# Designing a minibinder against a Sphingobacterium DUF4625 protein

This site on a DUF4625 domain-containing protein from Sphingobacterium poses a mixed chemical problem: its strands expose aromatic and aliphatic side chains amid charges of both signs. A binder has to cover the greasy parts without stranding a charge away from water. All structures and outcomes here were computed, and none was tested at the bench.

Target sequence: MKKNILPLFTVISLLVFGSCSKDNPVPVTDQEELGTAELIFTEVKVEPHDDHFHYNDFEGAEKQSIKFTGKDLSAPANAHMHLHVGKTYRFELKATDFAGRPAEQTFIDSEEQHFAFWLNAPASSMKVIFADKKADKTRVKVGTVGYISVLKETNAFELRYIMRHLNPGVKSKIDLVNDIQNKDFTKFGGANDLDLKFEMHFVGEEHSH

Starting 70-residue binder, the initial baseline: MKKILEVEKDGKIIAQIFKENDEHPAALFRGKKGEMFFVLELSEEELIELLKEQNPEVLEEYLKAKKELE

Backbone model:
């Protein structure tokens, strides 16, 4: 062939396309973005047991959830949740990739680079603790599983759940107990993997109907 | 956890305050509307504010017990 310019440029273009890995089942394009997220709240009873406490399921417990969908992982229009003063709820994050595969475990697998924040609750209206476990049952604090105790009645407010991807070494600067509701969370360098917002209302017993 | 306070009223335990070595109290107590509050990993400020709202009698007993330990 007398002109090699076209074949050379074509080979260069093919080298750019050849950089894609199509055999890799780990976070390729179909796993790097979440398709859905869900926050699930289940009423629990807290019971003393010798030298520790259990969070127990029981018959008739409230269970509520909000599923976040679409490009921005938005709550359904007019979504509104009530939680009751004096109760404790287990929260659980569920997430799927675009293939519908569970994805929340990736935050736990990289626990040194993940921490959740619960924001916008009126001061002293709730207490949040984290109770995540690795596959080997080792306890960690990430925020995919935990408990919310509702302490005061509020007006309706926009509760915000952030899953933050932290820069290396940043998690050691976080108070894993006291910073969960820290509105200045951006001082912990990183970026947000999730930013879920929905309407919450902490209600007294007489408002439960 | 080590129980540091137990409050009894009318023959029933109405509050238990616990402390670990890490200075994060836990509290189990009956609220003003009959709720059973159980909250872990409280700061002392959070505990005082919660008891002030929900059960001032237990707050008074907590503060007495704290003062006697000092």
């Amino acid at each position: 062939m007398k002109k090699n310019i076209l074949p050379l440029f074509t080979v260069i273009s093919l080298l750019v396309f050849g950089s894609c890995s199509k055999d890799n089942p780990v976070p390729v394009t179909d796993q790097e973005e979440l398709g859905t997220a869900e926050l699930i709240f289940t009423e629990v009873k807290v019971e003393p047991h010798d030298d520790h406490f259990h969070y127990n399921d029981f018959e008739g417990a409230e269970k509520q959830s909000i599923k976040f969908t679409g490009k921005d992982l938005s709550a359904p229009a007019n979504a509104h949740m009530h939680l009751h003063v004096g109760k404790t709820y287990r929260f659980e994050l569920k997430a799927t990739d675009f293939a519908g595969r569970p994805a929340e475990q990736t935050f736990i697998d990289s626990e040194e680079q993940h921490f959740a924040f619960w924001l916008n609750a009126p001061a002293s209206s709730m207490k949040v603790i984290f109770a995540d476990k690795k596959a080997d049952k080792t306890r960690v604090k990430v925020g995919t599983v935990g408990y919310i105790s509702v302490l005061k009645e509020t007006n309706a407010f926009e509760l915000r759940y952030i899953m933050r991807h932290l820069n290396p070494g940043v998690k050691s600067k976080i108070d894993l107990v006291n910073d969960i509701q820290n509105k200045d969370f951006t001082k912990f360098g990183g970026a947000n993997d999730l930013d879920l917002k929905f309407e919450m209302h902490f209600v007294g017993e007489e408002h439960s109907h | 956890m080590k129980k540091i306070l137990e409050v009894e009223k009318d023959g029933k335990i109405i509050a238990q305050i616990f402390k670990e070595n890490d200075e994060h109290p836990a509290a189990l107590f009956r609220g003003k509307k009959g709720e059973m509050f159980f909250v872990l990993e409280l700061s002392e400020e959070e505990l005082i504010e919660l008891l002030k709202e929900q059960n001032p009698e237990v707050l008074e007993e907590y503060l007495k017990a704290k003062k006697e330990l000092e």

## The fourth strand and nearby helix

The first variant was F38Y/E41S. Binder F38 had rested on target V46 and F53, while E41 had touched target I129 and V177, salt-bridged K141 and hydrogen-bonded to the K127 backbone. This form was predicted to grip less tightly. It had no reliable docking, and either the added hydroxyl or the lost salt bridge could have been responsible.

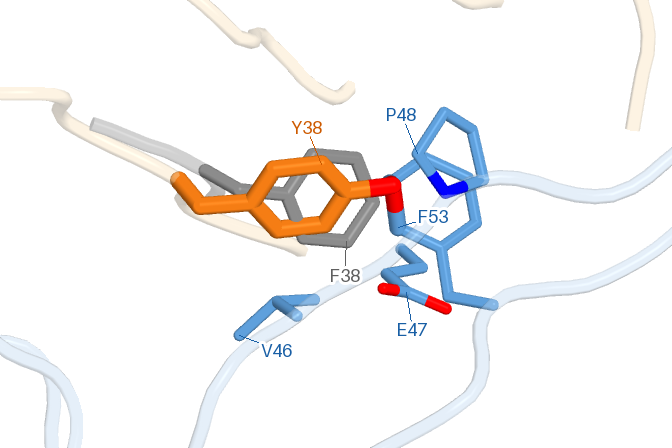
F38Y near target V46, P48 and F53, with the old side chain gray, the new one orange and target residues blue. The close-ups each come from a single predicted structure, whose polar contacts are dashed; only those that persist from model to model count as bonds in the text.

E49K reversed a helix charge that had hydrogen-bonded to target S124. It left the binder about as sticky in the prediction and was not kept. The lysine only grazed S124 and contacts shifted elsewhere, suggesting that the bond mattered little.

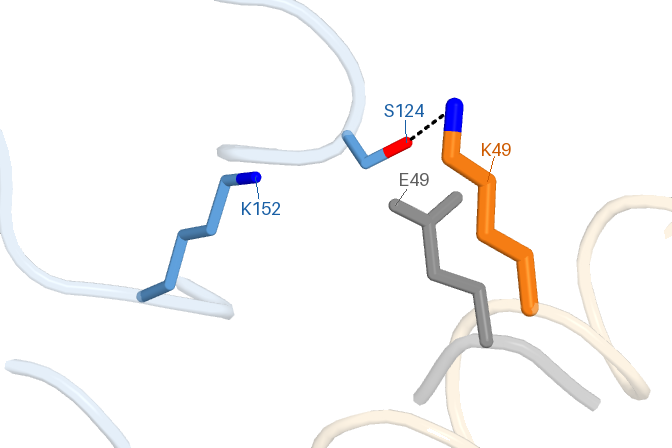
E49K beside target S124 and K152.

V39R replaced a strand valine lying against target K127, S149 and L151. The variant was predicted to perform worse than the baseline. No convincing complex formed, perhaps because a long cation fitted poorly beside K127.

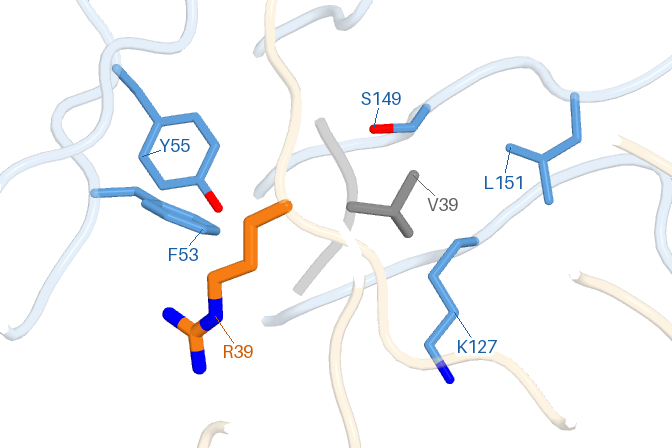
V39R with target K127, S149 and L151.

## Around target Y55 and V177

In H24R/L40E, the binder's histidine had just brushed target V177, and its leucine had leaned on target Y55. The predicted grip was far tighter, and this became the baseline. R24 salt-bridged target D175, hydrogen-bonded to N178 and lay against V177. E40 hydrogen-bonded to Y55 and reached I129, while binder F38 gained contact with Y55 and a backbone hydrogen bond to target S149. Both new side chains found polar partners, but neither edit can take the credit alone.

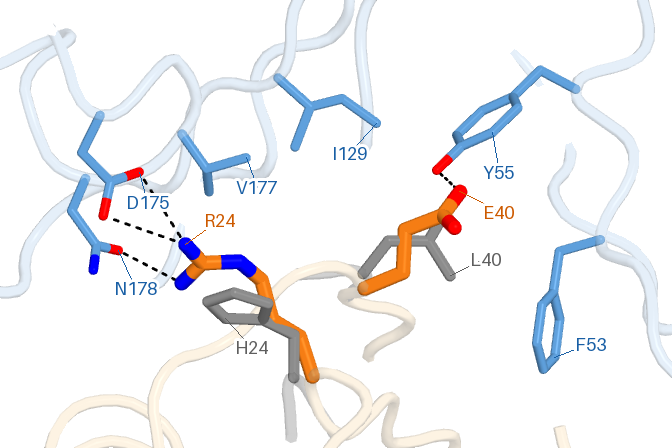
H24R/L40E among target Y55, I129, D175, V177 and N178.

## The aromatic patch and its flanks

F38N removed the binder ring that now covered target V46, F53 and Y55. The binder came out far less sticky in the model. It lacked a dependable pose, probably because a small amide could not cover that hydrophobic surface.

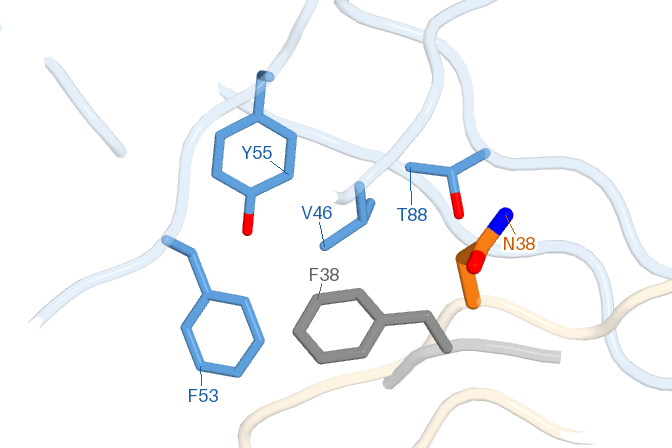
F38N facing target V46, F53 and Y55.

L50S changed a helix leucine that had sat on target L151. Its predicted performance fell below the baseline. Serine scarcely reached L151, so lost hydrophobic contact was the likely cost.

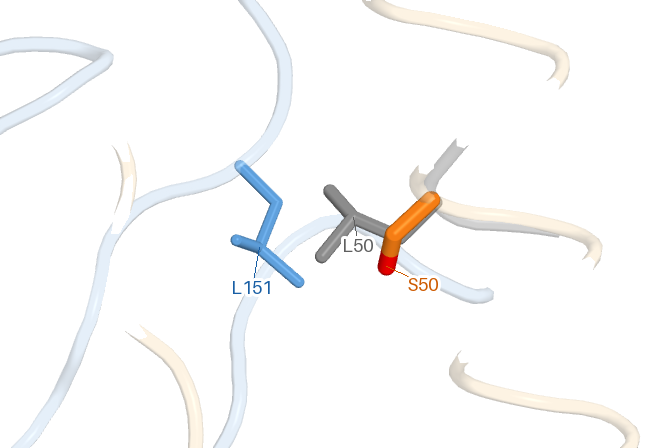
L50S opposite target L151.

M1K/F38N altered both the binder's first residue, which had touched target F53, and the ring over V46, F53 and Y55. The computed grip was far weaker. K1 found no lasting partner, and N38 hydrogen-bonded to the backbone at target T88 and S149 but packed only against V46. Since F38N alone had already been very costly, the share due to M1K was unclear.

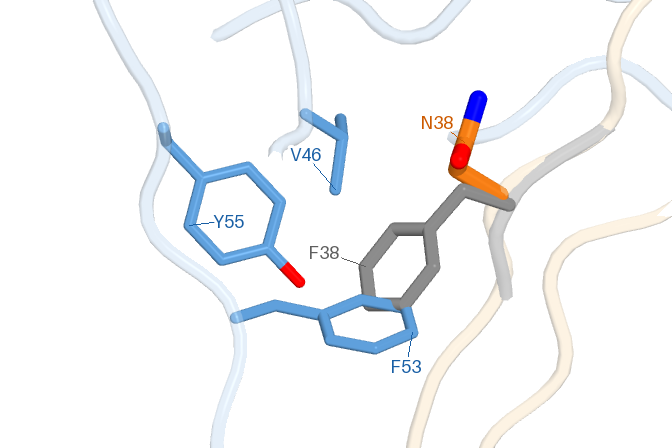
F38N, from M1K/F38N, near target V46, F53 and Y55.

## The fourth strand and its adjoining loops

K33D/E41D changed the binder's salt-bridge partners for target E153 and K141, respectively. Together they made it far less sticky in the prediction. The docking became uncertain. D33 may have repelled E153, or the shorter D41 may have fallen short of K141.

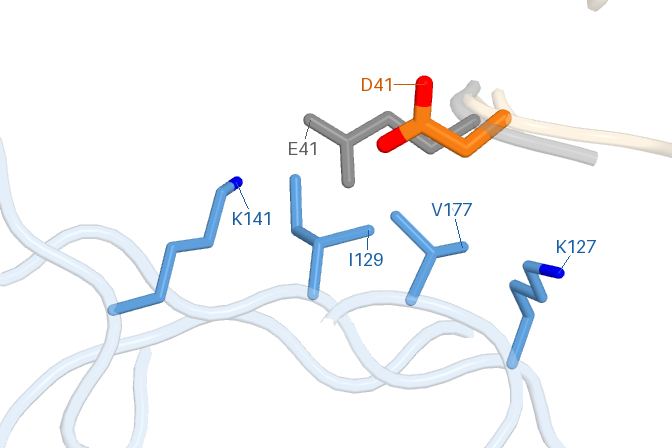
E41D, from K33D/E41D, with target K127, I129, K141 and V177.

F37V/E40F replaced a binder ring lying across target V85, G86 and L151, along with the glutamate bonded to target Y55. The variant was predicted to perform far below the baseline. No trustworthy pose emerged, which could reflect lost coverage at 37, a lost hydrogen bond at 40, or both.

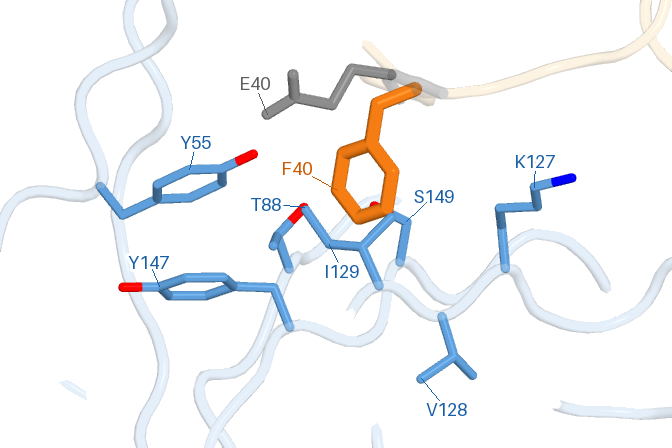
E40F, from F37V/E40F, near target Y55, K127 and I129.

E40Y changed only that glutamate, which had contacted target Y55 and I129. This form was expected to hold on far less tightly. Yet tyrosine kept both contacts and the Y55 hydrogen bond, and the only loss was between binder V39 and target S149. The contacts did not explain so large a drop.

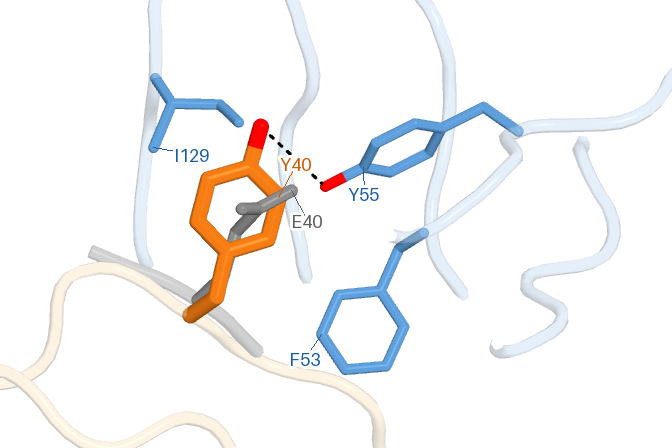
E40Y beside target F53, Y55 and I129.

V39Q replaced the valine then touching target K127 and S149. Modelled stickiness dropped sharply. As with arginine, there was no credible docking, suggesting that this position suited a compact, nonpolar, strand-favoring residue.

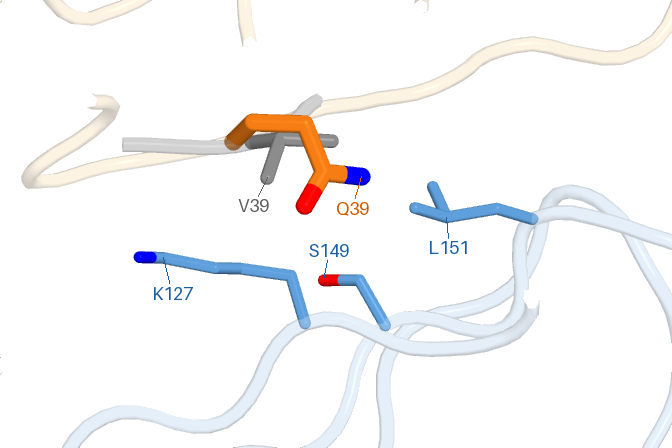
V39Q with target K127, S149 and L151.

G34Y added a ring at a binder glycine with no consistent target contact. Predicted performance was far worse than the baseline. The complex was not reliably placed; the ring may have crowded the target, or the backbone may have needed glycine's flexibility.

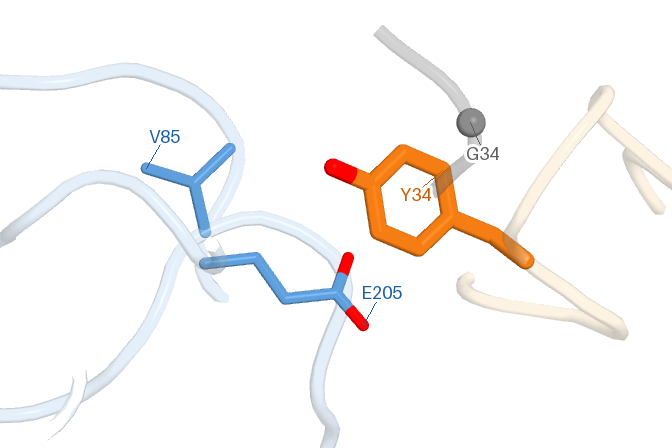
G34Y laid onto the earlier design's pose, near target V85 and E205.

## Around target P48, F53 and Y55

F38L put an aliphatic side chain in place of the ring over target V46, F53 and Y55. The predicted grip weakened. Leucine retained only V46 and lost the backbone bond to target S149, so hydrophobicity alone apparently could not replace the broad ring.

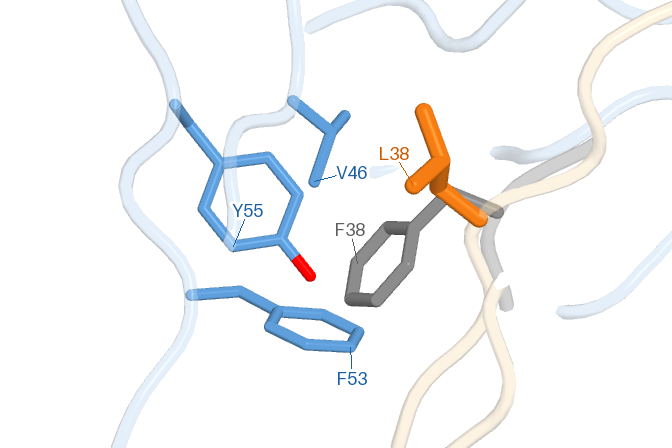
F38L facing target V46, F53 and Y55.

L28M edited a third-strand leucine resting on target P48. It rendered the binder stickier in the model and was carried forward. Methionine stayed on P48, binder M1 gained target D51 and H52, and binder F38 traded Y55 for P48. The unbranched chain may have let its neighbors settle differently.

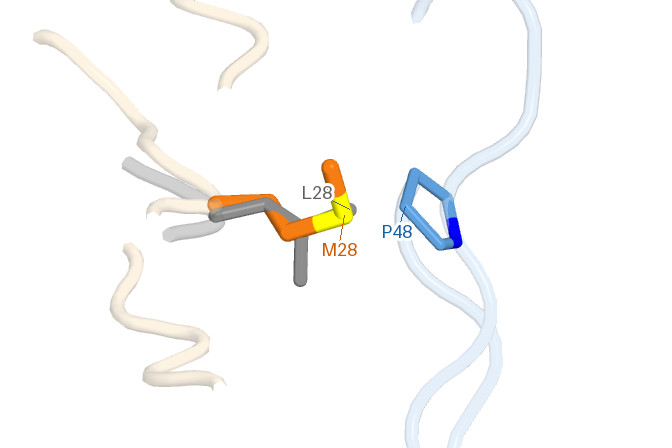
L28M against target P48.

E40R reversed the charge of the binder glutamate, which by then touched target F53 and Y55 and hydrogen-bonded to the latter. The variant was predicted to outperform the baseline and was kept. Arginine held F53 and the hydrogen bond while reaching I129, and binder F38 returned from P48 to Y55. With both charges accommodated, a flexible chain with a polar tip probably mattered more than its sign.

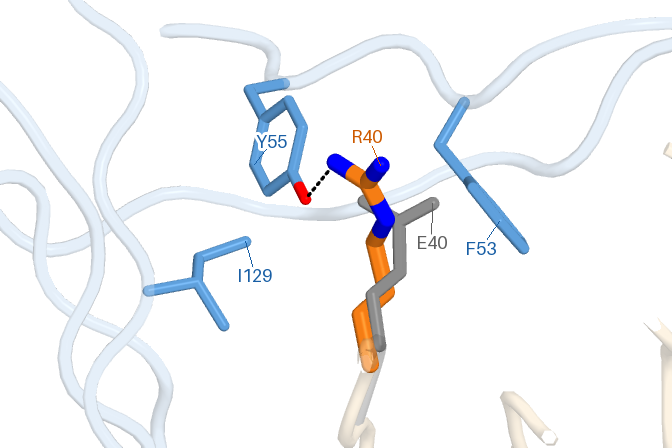
E40R with target F53, Y55 and I129.

## What this target wants

The best design carried H24R/L28M/L40R. It had a confidently modelled interface and was predicted to bind far better than the start.

Its sequence: MKKILEVEKDGKIIAQIFKENDERPAAMFRGKKGEMFFVRELSEEELIELLKEQNPEVLEEYLKAKKELE

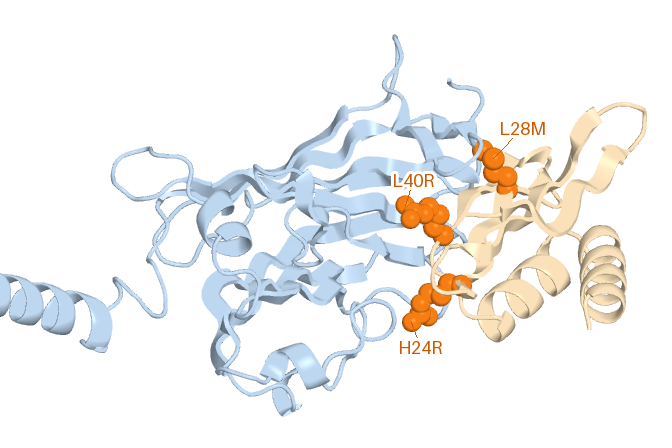
The whole final complex, with the target pale blue, the binder pale orange and side chains differing from the start as orange spheres.

The predictions favor a hydrophobic center on the binder's fourth strand: phenylalanine at 38 over target V46, F53 and Y55, and compact valine at 39 beside target K127. They also favor methionine at binder position 28 on target P48, leucine at 50 on target L151, and a long, polar-tipped residue at 40, with arginine the best tried.

Binder F37 covered target V85, G86 and L151, while binder R24, K33 and E41 paired with target D175, E153 and K141. These look worth keeping, although each was edited only alongside another position. Binder position 49 tolerated a charge reversal.

The predictions argue against losing the ring at binder position 38, long polar side chains at 39, an aromatic at 40, a small polar residue at 50 and bulk at G34.